# Edits to a nanobody against a dihydroorotate dehydrogenase B electron transfer subunit

The target was the FAD-binding FR-type domain of the electron transfer subunit of probable dihydroorotate dehydrogenase B (NAD(+)) from Pyrococcus horikoshii.

Target sequence: MLRRVTLKETWEVAKNIKAFRFDEKLDFTPGQFIMVWLPGVNEKPFSLADKDLIVVKRVGPFTSKLFTLEEGDYLWIRGPYGNGFKE

Starting nanobody, numbered sequentially rather than by an antibody scheme: QVQLVESGGALVQPGGSLRLSCAASGRSIRDYEVRWYRQAPGKEREWVAYINPRGTFTLYEDSVKGRFTISRDDARNTVYLQMNSLKPEDTAVYYCAAFLHEGGRTTEYWGQGTQVTVSS

In silico complex, binder last:
Amino acid sequence: MLRRVTLKETWEVAKNIKAFRFDEKLDFTPGQFIMVWLPGVNEKPFSLADKDLIVVKRVGPFTSKLFTLEEGDYLWIRGPYGNGFKE
Amino acid sequence: QVQLVESGGALVQPGGSLRLSCAASGRSIRDYEVRWYRQAPGKEREWVAYINPRGTFTLYEDSVKGRFTISRDDARNTVYLQMNSLKPEDTAVYYCAAFLHEGGRTTEYWGQGTQVTVSS
């Protein structure tokens, strides 16, 4: 259930908004989310912006710590979860 | 090459609505994420809205959330920004930009901007 992915690339979308692309593509339905675990910090949900992508606003200690990660760093995830968008 | 042209900017009263269009030509932008930015006189350009290539994920700057909606119509090769409940603070030149991220490389294109003025 919990799995490790590697950050393939990251980029700034705007001030305090950063995109994180994984090295793996998840089998997800649009509207689903994943749980991101930062060991020793916390675990938080993020909607998937694509099969391998989250786009994160920096809003507190967890996302501030997440912003310190760079290409090649590991990220621990669970999911996808949720029902996705319905008809 | 991709060329982006914004349109729909106008003078409106506070509380009014506008829809901006960002029409792409040259090639399809279906694989591109698209963002809207705005720049008020004497201020830095700021991000406003984001839409992913599939059109299934959007994100908004806090001051416009609930009032602005970004959408895309890939058949028309066009992205829209619906702006409701406009305030004088929304007065700015609005720019669209399209980004493609492939293999560590980012390709980006920018429009020329369209002026939105919200005043009595």
């Amino acid at each position: 259930m919990l799995r490790r992915v590697t950050l393939k690339e990251t980029w700034e979308v705007a001030k305090n908004i950063k995109a994180f692309r994984f090295d793996e593509k998840l089998d997800f339905t649009p509207g689903q989310f994943i749980m991101v675990w930062l060991p020793g910090v916390n675990e938080k949900p993020f909607s998937l912006a694509d099969k391998d992508l989250i786009v994160v606003k920096r809003v507190g200690p967890f996302t501030s710590k997440l912003f310190t990660l760079e290409e090649g760093d590991y990220l621990w995830i669970r999911g996808p979860y949720g029902n996705g968008f319905k008809e | 090459q991709v060329q982006l042209v914004e349109s729909g900017g106008a003078l409106v009263q506070p509380g009014g609505s506008l829809r901006l269009s960002c029409a792409a030509s040259g090639r399809s932008i279906r694989d591109y994420e698209v963002r809207w930015y705005r720049q008020a006189p004497g201020k830095e350009r700021e991000w406003v809205a984001y839409i992913n290539p599939r059109g299934t994920f959007t994100l908004y700057e806090d001051s416009v959330k609930g009032r602005f909606t970004i959408s895309r119509d890939d058949a028309r090769n066009t992205v829209y920004l619906q702006m409701n409940s406009l305030k004088p603070e929304d007065t700015a030149v609005y720019y669209c930009a399209a980004f493609l991220h492939e293999g560590g490389r980012t390709t980006e294109y920018w429009g020329q901007g369209t002026q939105v003025t919200v005043s009595s």

Nothing here was measured: the structures were predicted, and every statement about binding was inferred from them.

1. The first mutant changed tyrosine 50 to methionine and asparagine 52 to tryptophan in CDR2, and histidine 101 to isoleucine in CDR3. It was expected to be a much weaker binder than its parent, the starting design. In the parent, Tyr50 lay against target Val55, Asn52 hydrogen-bonded to the backbone of target Ala49, and His101 both rested on and hydrogen-bonded to target Trp11. The mutant could not be placed reliably on the target, and the damage could not be assigned to any one edit. The parent stayed.

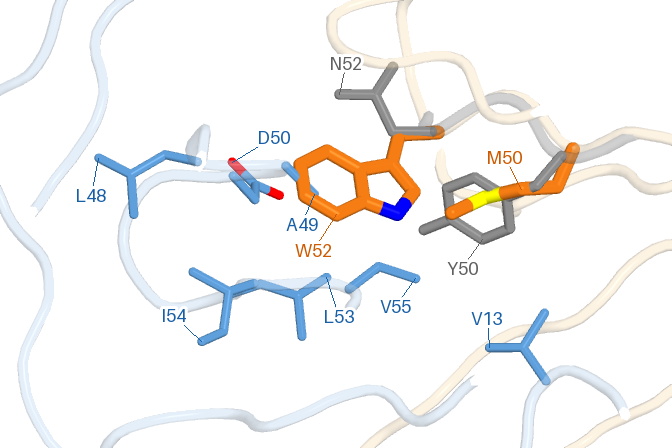
Asparagine 52 to tryptophan and tyrosine 50 to methionine, laid onto the parent's pose near target Val13, Ala49 and Val55, with old side chains gray, new ones orange and target residues blue. Only one of the repeated predictions is pictured each time, with dashes for its possible hydrogen bonds; some don't hold up in repeat predictions, and the text doesn't count them.

2. Changing serine 28 to threonine in CDR1, threonine 56 to serine in CDR2 and glutamate 102 to arginine in CDR3 was predicted to leave binding about the same. Binder positions 28 and 102 had no lasting contact with the target before or after, which probably explained why even a charge reversal passed unnoticed. Ser56 sat against target Pro30 as the threonine had. None of the edits was kept.

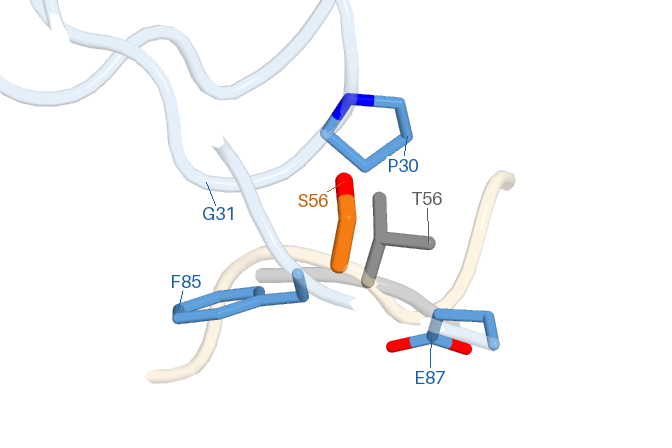
Threonine 56 to serine, with target Pro30, Gly31, Phe85 and Glu87.

3. Tyrosine 50 to phenylalanine, in CDR2, made no appreciable difference to predicted binding. The ring stayed on target Val55 and also reached target Val13. These valines offered a hydrophobic surface that either ring could cover, so the tyrosine hydroxyl appeared dispensable. The parent retained Tyr50.

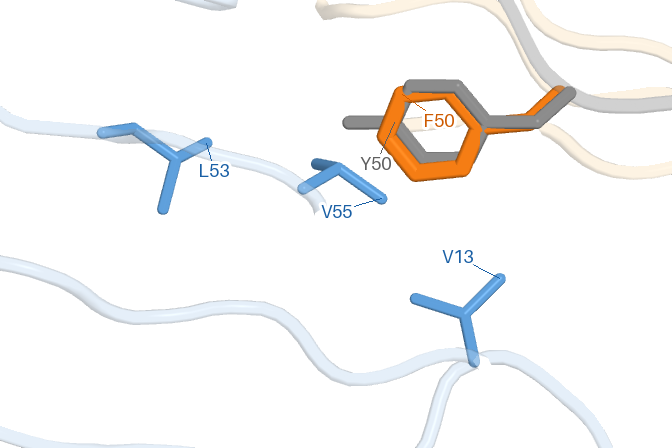
Tyrosine 50 to phenylalanine, beside target Val13, Leu53 and Val55.

4. With threonine 56 to serine on its own, the mutant was expected to bind about as well as the parent. The contact with target Pro30 survived removal of the threonine's methyl group, suggesting that this methyl added little. The edit was not carried forward.

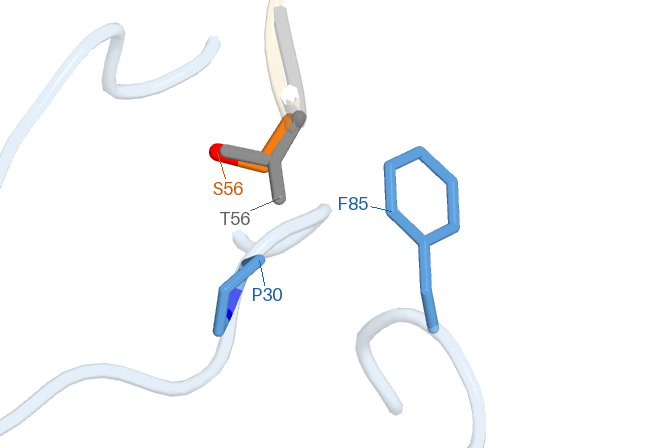
Threonine 56 to serine, next to target Pro30 and Phe85.

5. Histidine 101 to leucine, in CDR3, was predicted to weaken binding greatly. The histidine had offered target Trp11 both a flat ring and a hydrogen-bonding partner, and leucine could supply neither. No dependable pose emerged for the mutant, so its contacts could not be read, but hydrophobic bulk alone seemed a poor substitute beside this tryptophan. His101 stayed.

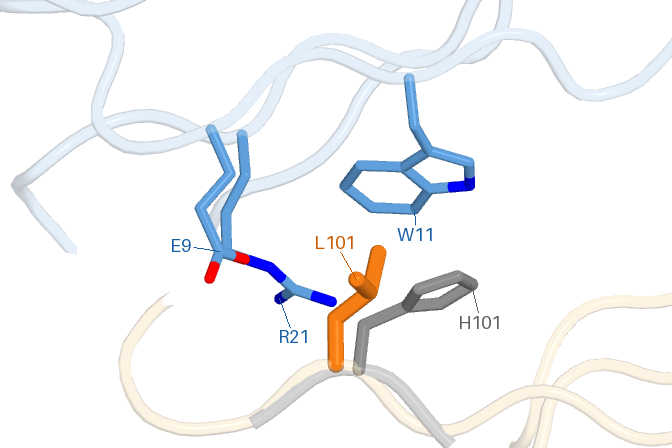
Histidine 101 to leucine, with target Glu9, Trp11 and Arg21.

6. Asparagine 52 to serine, in CDR2, was predicted to strengthen binding greatly. Serine kept the hydrogen bond to the backbone of target Ala49 and also settled against that residue. Elsewhere, binder Glu33 gained a hydrogen bond to target Trp11, and binder Thr56 gained one to the Ala49 backbone. In exchange, framework Tyr37 lost its bond to the backbone of target Val13, and framework Leu59 and Tyr60 let go of target Lys57. The shorter side chain probably let CDR2 approach more closely, shifting the load from the framework toward the loops. This mutant became the parent.

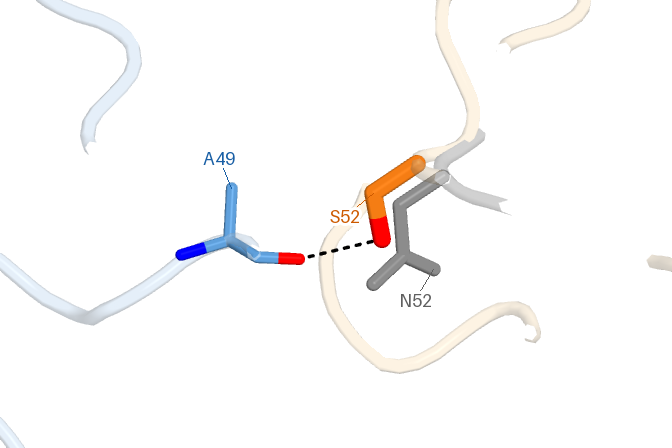
Asparagine 52 to serine, beside target Ala49.

7. Arginine 30 to serine in CDR1 was combined with histidine 101 to phenylalanine and glycine 103 to aspartate in CDR3, giving a mutant expected to be a weaker binder. Binder position 30 made no stable contact either way. Phe101 still lay on target Trp11 and kept the main-chain bond to target Arg21, but its ring could not reproduce the histidine's hydrogen bond to the tryptophan. Asp103 only grazed target Glu9, to which the glycine backbone had been bonded, and binder Thr56 lost its bond to target Ala49. Any of these losses might have contributed, and the parent was unchanged.

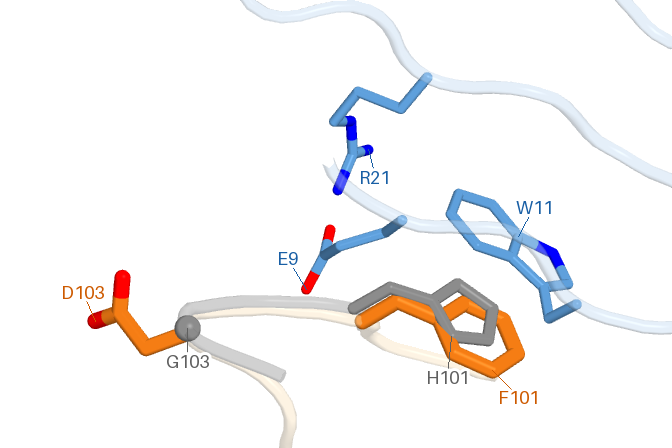
Histidine 101 to phenylalanine and glycine 103 to aspartate, with target Glu9, Trp11 and Arg21.

8. Threonine 56 to alanine in CDR2, together with glycine 103 to aspartate and glutamate 108 to proline in CDR3, was predicted to strengthen binding. Ala56 gave up the hydrogen bond to the backbone of target Ala49 but now touched target Phe28 as well as Pro30. Asp103 made the same main-chain bond to target Glu9 as the glycine had, and binder position 108 had no settled contact in either form. A methyl group fitting against nonpolar rings was a plausible source of the gain, although proline might also have stiffened CDR3, and no edit was isolated. All three passed into the new parent.

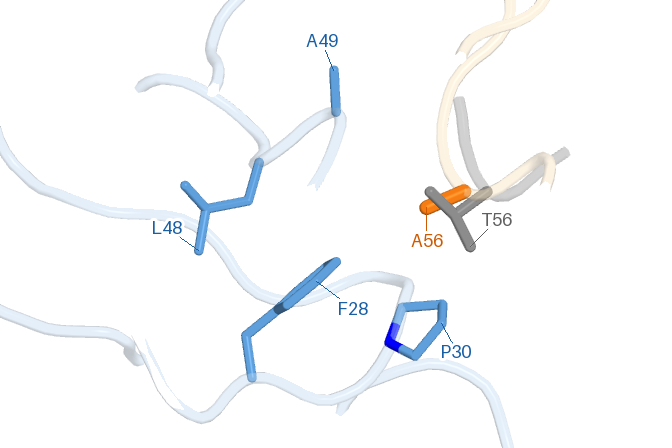
Threonine 56 to alanine, among target Phe28, Pro30, Leu48 and Ala49.

9. The mutant with alanine 56 to leucine was expected to be a far weaker binder. Leucine remained on target Pro30 but lost target Phe28, and over in CDR3 the backbone of Asp103 lost its bond to target Glu9. The larger side chain apparently did not fit where the methyl had, and may have propped the binder away from the surface. Ala56 was retained.

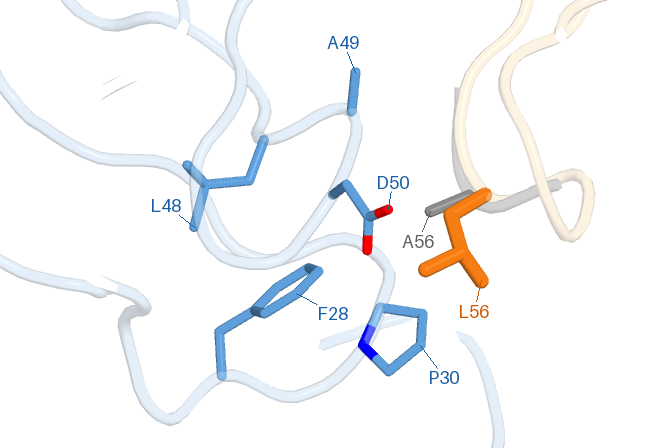
Alanine 56 to leucine, with target Phe28, Pro30, Leu48, Ala49 and Asp50.

10. Glutamate 102 to glutamine, in CDR3, left predicted binding essentially unchanged. Both residues only brushed target Glu9. Removing a negative charge near another might have relieved repulsion, but the contact seemed too slight to matter, and the parent stood.

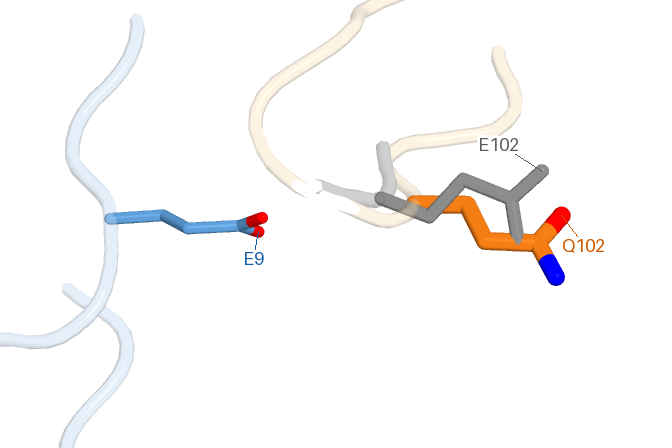
Glutamate 102 to glutamine, near target Glu9.

11. Changing alanine 56 to valine was predicted to weaken binding sharply. Valine touched target Pro30 and Ala49 but, like leucine, lost target Phe28. Even this modest, branched addition appeared to be more than the site could comfortably hold. The parent again kept its alanine.

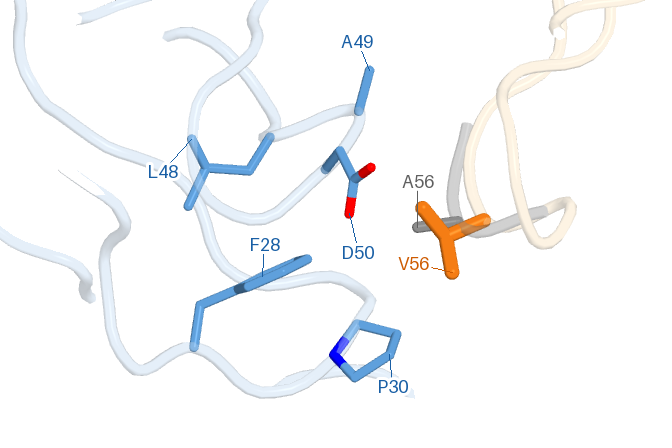
Alanine 56 to valine, with target Phe28, Pro30, Leu48, Ala49 and Asp50.

12. This mutant carried glutamate 33 to aspartate in CDR1, with glycine 104 to tyrosine and threonine 106 to arginine in CDR3, and was expected to be a much weaker binder. Asp33, shorter by a methylene, no longer hydrogen-bonded to target Trp11. Tyr104 lay against that tryptophan instead of making the glycine's main-chain bond to target Glu9, and Arg106 lost the threonine's faint contact with Trp11. Binder His101 also came off Trp11 entirely, and binder Asp103 lost its bond to Glu9. The tyrosine may have displaced the histidine, though the effects of the edits could not be separated. None was kept.

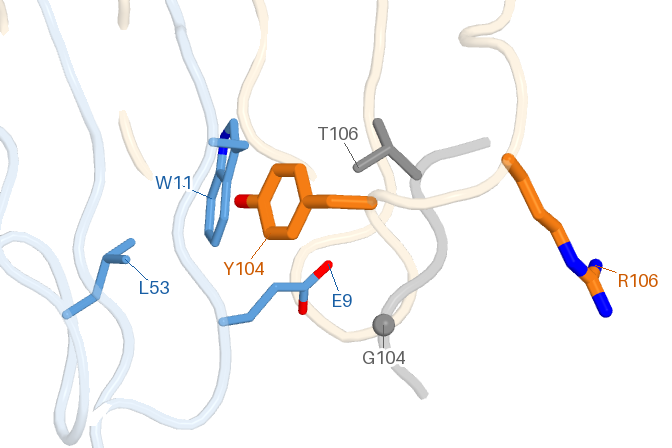
Glycine 104 to tyrosine and threonine 106 to arginine, with the parent laid onto the mutant's pose near target Glu9, Trp11 and Leu53.

13. Serine 52 to glycine in CDR2, with aspartate 103 to glycine and glycine 104 to alanine in CDR3, was predicted to weaken binding greatly. Without a side chain, binder residue 52 lost both its hydrogen bond and its packing at target Ala49. Binder residues 103 and 104 lost their main-chain bonds to target Glu9 and merely skimmed it. Both loops thus seemed to have loosened, and a new contact between binder Pro53 and target Asp50 did not compensate. The parent stayed.

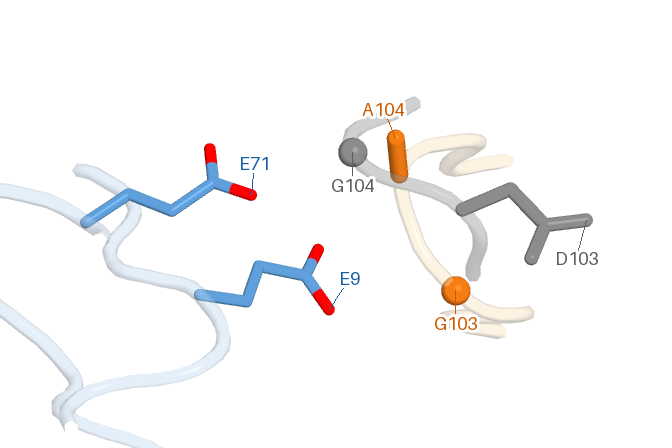
Aspartate 103 to glycine and glycine 104 to alanine, with target Glu9 and Glu71.

14. With aspartate 103 to serine, the mutant was expected to be neither a stronger nor a weaker binder. The hydrogen bond to target Glu9 came from the binder's main chain and persisted with serine, so the carboxylate appeared unnecessary. Asp103 remained in the parent.

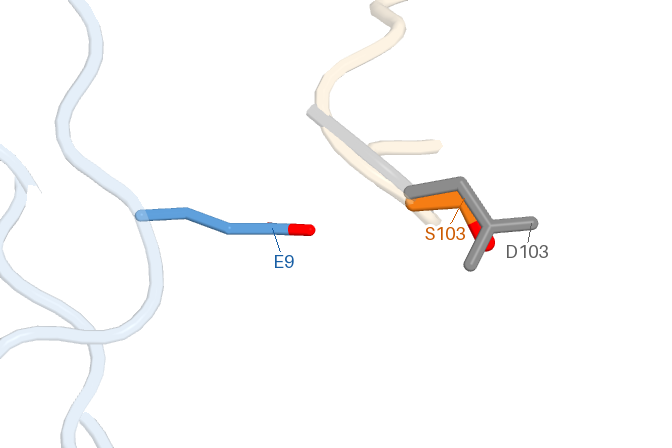
Aspartate 103 to serine, beside target Glu9.

15. Serine 52 to proline, alanine 56 to threonine and aspartate 103 to glycine together gave what was expected to be a far weaker binder. Pro52 still touched target Ala49 but had no donor for a hydrogen bond to its backbone. Thr56 kept target Pro30 and bonded to the backbone of target Leu48, while losing target Phe28. Gly103 scarcely reached target Glu9, and binder Glu33 lost its bond to target Trp11. With losses in every CDR, no single edit could be blamed, and all were dropped.

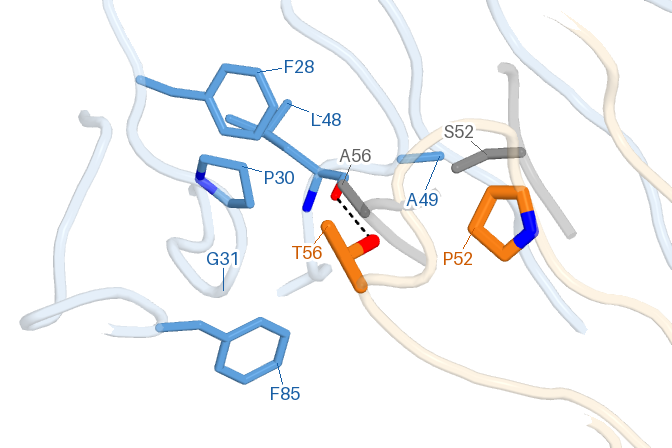
Alanine 56 to threonine and serine 52 to proline, near target Phe28, Pro30, Leu48 and Ala49.

16. Glutamate 102 to lysine was predicted to leave binding much as it was. Lysine could in principle have paired with target Glu9, but it made only the same glancing contact as glutamate. As with arginine and glutamine earlier, charge at this position seemed unimportant, and the edit was not adopted.

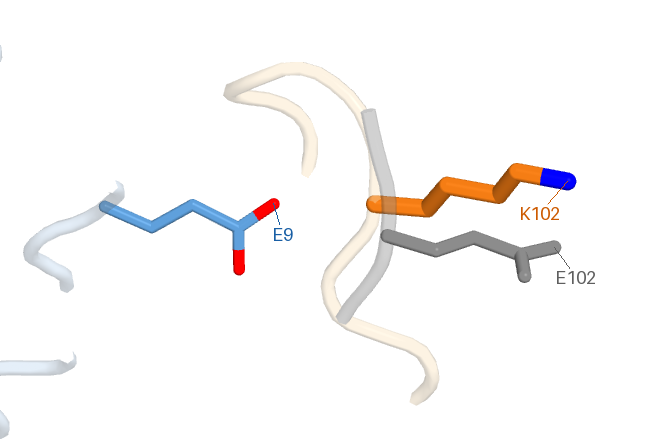
Glutamate 102 to lysine, near target Glu9.

The best design was mutant 8, which differed from the start by asparagine 52 to serine, threonine 56 to alanine, glycine 103 to aspartate and glutamate 108 to proline. Its interface was modelled with confidence, and it was expected to be a much stronger binder than the starting nanobody.

Final sequence: QVQLVESGGALVQPGGSLRLSCAASGRSIRDYEVRWYRQAPGKEREWVAYISPRGAFTLYEDSVKGRFTISRDDARNTVYLQMNSLKPEDTAVYYCAAFLHEDGRTTPYWGQGTQVTVSS

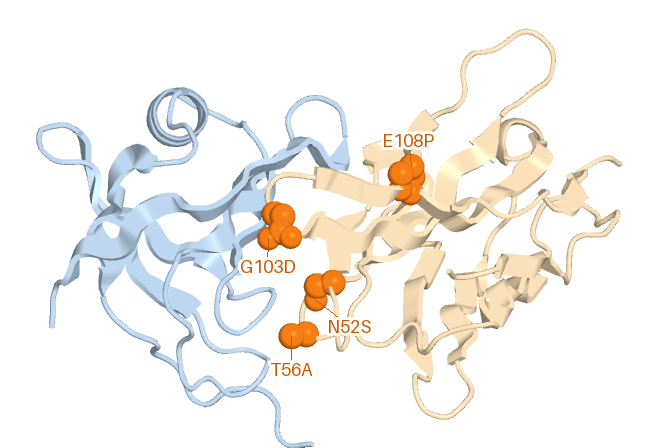
The whole final complex, with the target pale blue, the binder pale orange and the side chains that differ from the start as orange spheres.

What the predictions favored for this target was, first, small side chains at binder positions 52 and 56. Position 52 did best with serine, a short hydrogen-bonding partner for the backbone of target Ala49, and this was the only gain traced to a single edit. Glycine, proline and tryptophan there appeared only in combinations that fared badly. Position 56 did best with alanine against target Phe28 and Pro30, whereas valine and leucine were each predicted to weaken binding greatly.

Around target Trp11, the predictions favored partners able to hydrogen-bond: binder His101, which also laid its ring on the tryptophan and bonded through its backbone to target Arg21, and binder Glu33, with its longer reach than aspartate. Nearby, the main chain of binder residues 103 and 104 held target Glu9. Aspartate and serine served equally at 103, and glycine looked the safest choice at 104, though it was never replaced on its own.

The rest of the modelled interface was largely hydrophobic. Binder position 50 accepted tyrosine or phenylalanine over target Val13 and Val55, binder Phe57 covered target Ser47, Ala49 and Val55, and binder Trp47 and Leu59 met target Ile17. Binder Arg35 bonded to the backbone of target Val13, while binder Arg54 and Asp62 formed salt bridges with target Asp50 and Lys57, respectively. Apart from position 50, these were never edited, so their importance was untested. Overall, the predictions argued against bulk at 52 or 56, an aliphatic residue at 101 and changes that pulled CDR3 off target Glu9, and they showed no reward for altering the charge at 102.